# An antibody Fv against an ATP cone domain-containing protein

The target is an ATP cone domain-containing protein from Eubacteriales.

Target sequence: MKVTKRDGRIQDFDKNKIKVSIMRASDDAKIPLNTSDIENITDSILKEMPEKDVVEVIEIHKVAIKVLKDFGFNKIALLFDEASSLT

Starting Fv, numbered sequentially along each chain: VH: QVQLVQSGAEVKKPGESLKISCKGSGYTFTKFFIGWVRQKPGKGLEWVGIINPSSGNTRYSPSFQGLVTFSADKSSSTAYLQWSSLQASDTAIYYCARDERFFAEPDFDVWGQGTTVTVSS VL: QSVLTQPPSASGTPGQRVTISCSGGSSNIGIYFVNWYQQLPATAPKLLIYNNNERLSGVSDRFSGSKSGTSASLAISGLQSVDEADYFCAAYDRSVRGALFGGGTKLTVL

All structures and binding outcomes here are predicted by computation, and none has been measured.

## The VH loops and the target's two ends

Round 1 makes VH p.Asn57Phe, and predicted affinity is about the same. This CDR-H2 position goes from grazing target Leu86 to resting against Ala83 in the last helix (residues without a VH or VL label are the target's). VH Ser54 gains a hydrogen bond to Thr87, but VH Ile50 leaves Leu86 and VH Phe103 leaves Val57, so gains and losses may cancel. The starting Fv remains the template, the best design so far, on which each round is built.

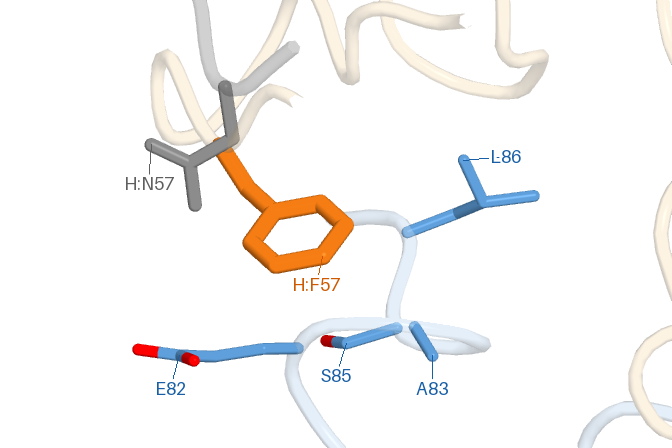
VH p.Asn57Phe, with the old side chain in gray, the new one in orange, and target Glu82, Ala83, Ser85 and Leu86 in blue. Here and below, any dashes link polar atoms that lie close in one sampled model; the text follows the consensus of the predictions, so the two can differ.

Round 2 tries VH p.Phe33Tyr in CDR-H1, with no real change in computed binding. The phenylalanine lies against Leu86, whereas the tyrosine lies against Ala83 and hydrogen-bonds to the backbone of Glu82 and Ala83. Trading nonpolar contact with the tail for polar contact with the helix appears to be an even exchange, and the edit is not kept.

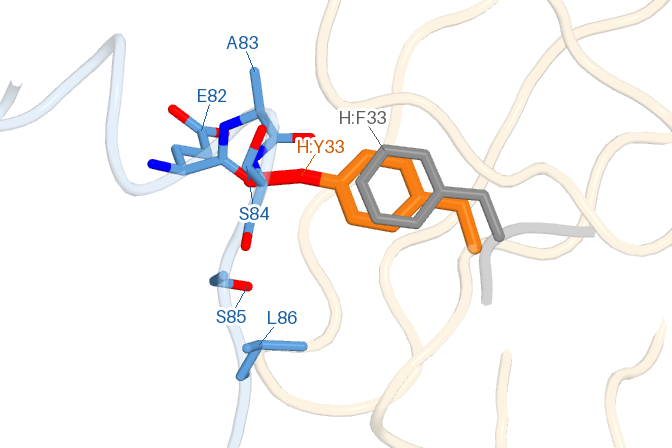
VH p.Phe33Tyr beside the target stretch from Glu82 to Leu86.

Round 3 combines VH p.Arg101Gly with VL p.Leu56Ile and ranks level with the template. Glycine removes a CDR-H3 positive charge that sits close to Arg24, and itself only brushes Ala83. In CDR-L2, isoleucine covers Arg9 as leucine does. Any relief from repulsion may be offset by VH Phe33 and VH Ile50 losing their hold on Leu86. The template stays.

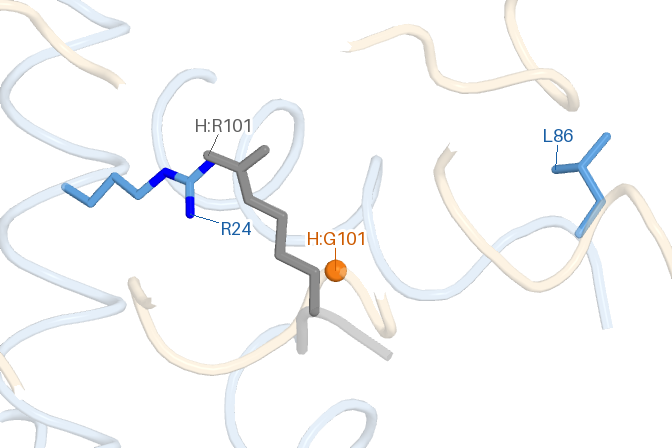
VH p.Arg101Gly, shown with target Arg24 and Leu86.

With VH p.Lys31Ala/p.Phe32Leu/p.Arg101Gly in round 4, predicted affinity decreases sharply. In the template, the backbone of VH Lys31 hydrogen-bonds to Arg6, and the ring of VH Phe32 lies on the Arg6–Asp7 loop. The variant cannot be placed reliably on the target, so its contacts are unknown. Since the glycine is tolerated in round 3, suspicion falls on the CDR-H1 edits, though neither is tested alone. All are discarded.

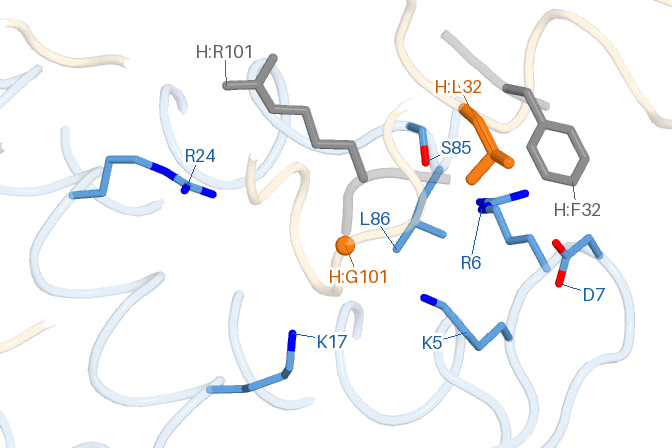
VH p.Phe32Leu/p.Arg101Gly, with target residues including Lys5, Arg6, Asp7 and Arg24.

Round 5, VH p.Phe33Ile/p.Asn57Ala, ranks lower and is dropped. Both original side chains face Leu86, the phenylalanine closely and the asparagine only marginally. Neither replacement offers an aromatic face or a side-chain hydrogen bond, which may leave little to hold this end of the target. With no trustworthy model of the complex, that remains a guess.

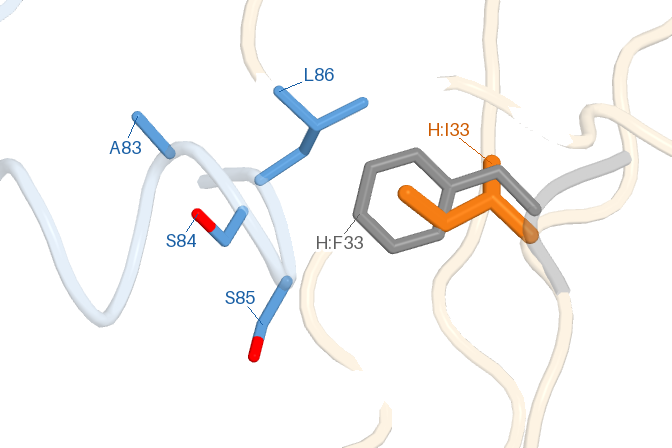
VH p.Phe33Ile near target Ala83, Ser84, Ser85 and Leu86.

Round 6 makes VH p.Phe32Leu/p.Phe103Ile/p.Glu105Ala, and computed binding goes down steeply. The edits remove the ring on Arg6 and Asp7, a CDR-H3 ring against Lys17 and Val57, and the carboxylate that pairs with Lys5 and Lys17. No dependable binding position emerges, and the template is unchanged. Any of these losses could matter, although the VH Phe32 edit is shared with round 4.

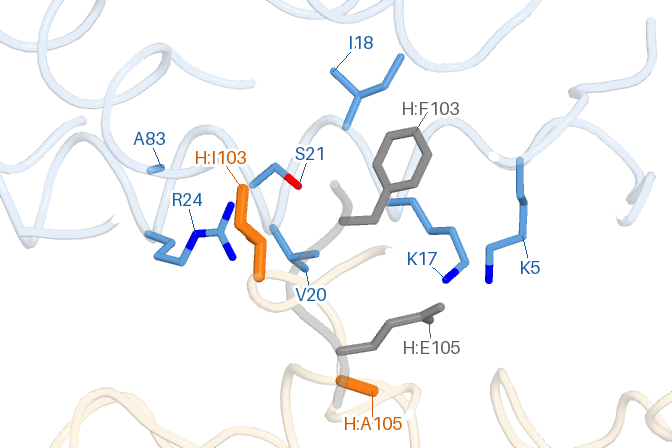
VH p.Phe103Ile/p.Glu105Ala laid onto the template's pose, with target residues including Lys5, Lys17, Val20 and Ser21.

In round 7, VH p.Asn57Phe/p.Arg101Gly, predicted affinity increases. VH Phe57 now lies across Glu82 and Ala83, and the backbone of VH Gly101 accepts a hydrogen bond from Arg24, where the arginine had put like charges together. VH Ser54 and VH Ser55 add hydrogen bonds to Thr87 and the Glu82 backbone, while VL Arg97 loses its salt bridge to Asp28. Neither edit brings a gain in rounds 1 and 3, so they seem to work together, perhaps because the smaller residue lets the helix settle against the new ring. This design becomes the template.

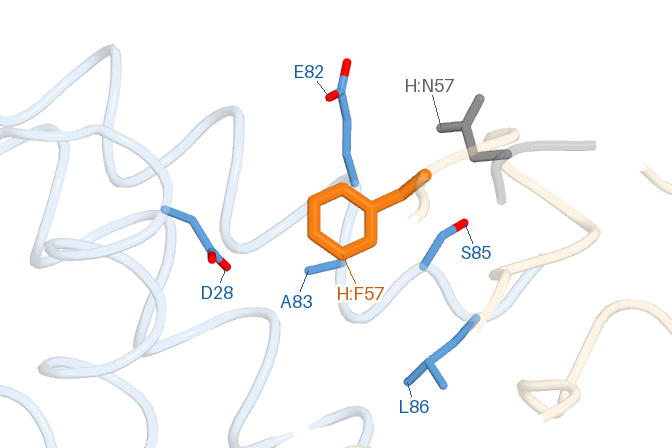
VH p.Asn57Phe, with target Asp28, Glu82, Ala83, Ser85 and Leu86.

Round 8 introduces VH p.Phe33Asn, which ranks higher. The ring, by now lying on Ala83 and Ser84, gives way to an amide that hydrogen-bonds to Ser85 and the Ala83 backbone. The end of a helix exposes backbone groups that need partners, and a short polar side chain plausibly reaches them without crowding. The edit is carried forward, despite the loss of the bond between VH Ser54 and Thr87.

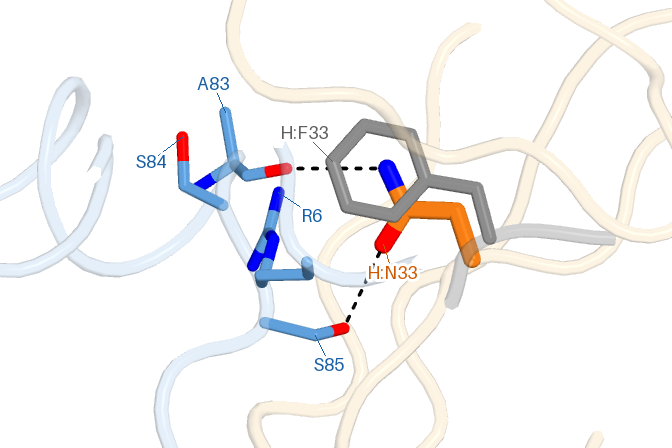
VH p.Phe33Asn, with target Arg6, Ala83, Ser84 and Ser85.

## The basic strands and the VL side

Round 9 tests VH p.Pro53Phe/p.Asp107Leu, and predicted affinity is far lower. VH Pro53 only skims Ser85, but VH Asp107 forms salt bridges with Lys5 and Arg9 on the target's N-terminal strands. Neither replacement keeps a stable contact. Losing the acid is a likely cause, though replacing proline may also reshape CDR-H2, and VH Asn33 does lose its bond to Ala83. Both edits are set aside.

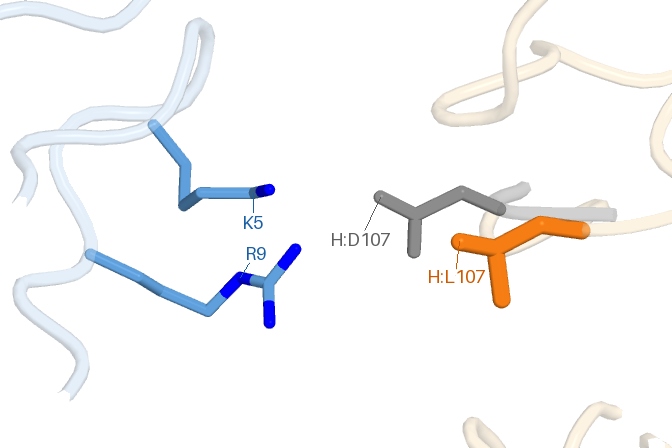
VH p.Asp107Leu opposite target Lys5 and Arg9.

Computed binding holds steady in round 10, with VH p.Asp109His. The CDR-H3 aspartate sits near the like-charged Asp7, and histidine removes that pairing while making only glancing contact with Asp7 and Arg9. The repulsion seems to cost little, so the template keeps its aspartate.

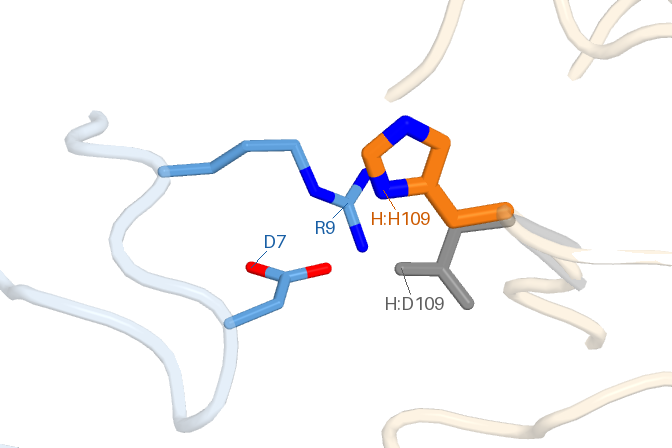
VH p.Asp109His near target Asp7 and Arg9.

Round 11 makes VL p.Asn51Thr and ranks about the same. Threonine preserves this CDR-L2 position's hydrogen bond and packing with Lys17, and adds a bond to Gln11. Meanwhile VH Phe103 loses contact with Lys5 and Arg24. Either small polar residue appears to serve here, and the edit is not adopted.

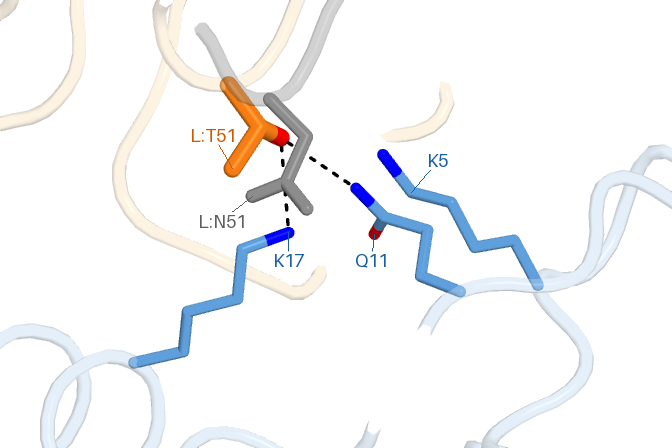
VL p.Asn51Thr, with target Lys5, Gln11 and Lys17.

Round 12 joins VH p.Asp107Glu to VL p.Leu56Ile/p.Tyr92Glu, and computed binding goes up. The longer VH acid keeps the salt bridges to Lys5 and Arg9, and VL Ile56 still covers Arg9. In CDR-L3, VL Glu92 lies along Arg24 as the tyrosine does, but adds a salt bridge. Arg24 gives up backbone bonds to VH Gly101 and VH Phe102, while VH Glu100 gains a bond to the Asp7 backbone. The new charge pair is an appealing explanation, but no variant isolates it. All three edits enter the template.

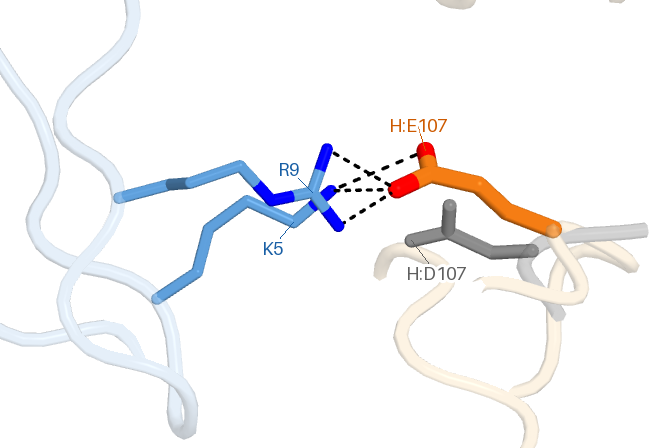
VH p.Asp107Glu opposite target Lys5 and Arg9.

## Around Arg6, Arg24 and Ala83

Predicted affinity decreases in round 13, with VH p.Gly101Tyr. The glycine backbone, in this template, hydrogen-bonds to Arg6. Tyrosine instead packs against Arg24 and Ala83, and neighboring VH Glu100 loses backbone hydrogen bonds with Arg6 and Asp7. Bulk here probably shifts CDR-H3 away from that loop, which could also be a drawback of the original arginine. Glycine stays.

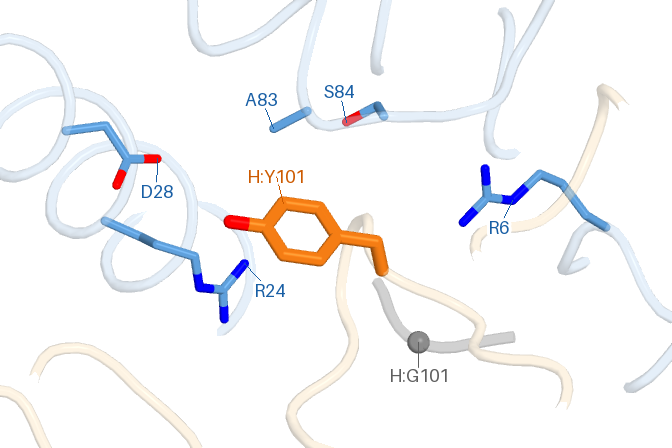
VH p.Gly101Tyr among target Arg6, Arg24, Asp28, Ala83 and Ser84.

Round 14 pairs VH p.Asp99Ser with VL p.Asn51Gln/p.Glu92Gln and ranks much lower. In the template, VH Asp99 is only just in reach of Arg6, VL Asn51 hydrogen-bonds to Gln11 and Lys17, and VL Glu92 pairs with Arg24. The edits remove negative charge facing a basic surface and lengthen a well-placed amide. The variant's position on the target is too uncertain to tell these effects apart, and none of the edits is kept.

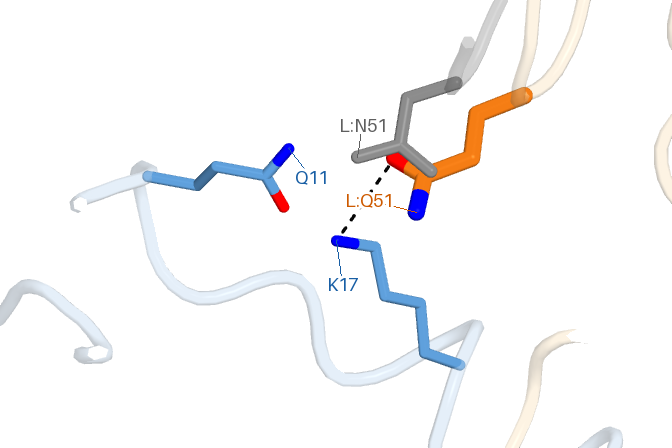
VL p.Asn51Gln beside target Gln11 and Lys17.

Round 15 makes VH p.Asn33Tyr, and predicted affinity is lower. Tyrosine keeps the hydrogen bond to the Ala83 backbone and adds packing on Ala83 and Leu86. However, VH Ala104 leaves Ala83, and VH Glu100 loses its salt bridge to Arg6 and its bond to Asp7. Together with rounds 2 and 8, this suggests that a large ring fits less well than asparagine even when it can hydrogen-bond. The template is retained.

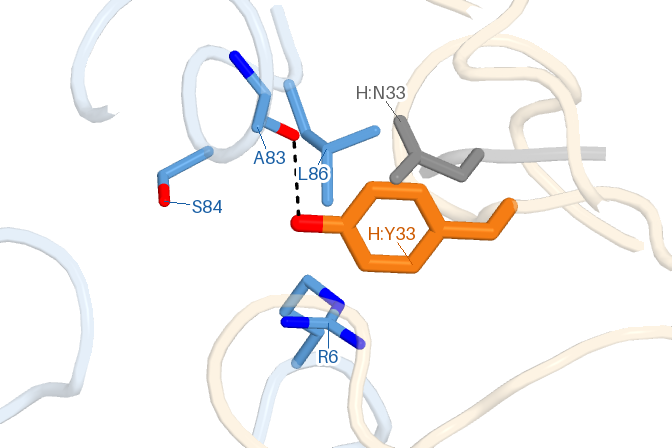
VH p.Asn33Tyr, with target Arg6, Ala83, Ser84 and Leu86.

## The whole interface

The best design is the round 12 template, carrying VH p.Phe33Asn/p.Asn57Phe/p.Arg101Gly/p.Asp107Glu and VL p.Leu56Ile/p.Tyr92Glu. It ranks far higher than the starting Fv, and its interface is predicted with confidence.

Final Fv: VH: QVQLVQSGAEVKKPGESLKISCKGSGYTFTKFNIGWVRQKPGKGLEWVGIINPSSGFTRYSPSFQGLVTFSADKSSSTAYLQWSSLQASDTAIYYCARDEGFFAEPEFDVWGQGTTVTVSS VL: QSVLTQPPSASGTPGQRVTISCSGGSSNIGIYFVNWYQQLPATAPKLLIYNNNERISGVSDRFSGSKSGTSASLAISGLQSVDEADYFCAAEDRSVRGALFGGGTKLTVL

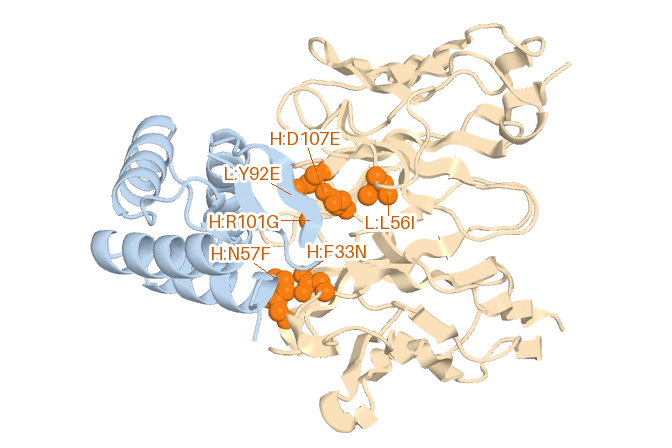
The final complex, with the target in pale blue, the Fv in pale orange, and side chains that differ from the start as orange spheres.

The predictions favor acids facing the target's basic residues: VH Glu107 at Lys5 and Arg9, VH Glu105 at Lys17, VH Glu100 at Arg6, and VL Glu92 at Arg24. The acidic Asp27 and Asp28 are met in turn by VL Arg94, VL Arg97 and VH Arg59, although these arginines are never varied.

Aromatic rings provide much of the modelled packing. VH Phe32 lies on Arg6, VH Phe102 on Val3, Lys17 and Val57, and VH Phe103 on the helical surface around Val57, Ile60 and Phe80. The last helix favors phenylalanine at VH 57 in combination with glycine at VH 101, and a short polar residue at VH 33 to bond with its backbone. A small polar residue at VL 51 suits Gln11 and Lys17.

The predictions argue against bulk at VH 33 and VH 101, where added packing does not make up for disturbed contacts nearby. They also caution against removing the interface acids or shrinking VH Phe32 and VH Phe103, though that evidence comes only from combined edits.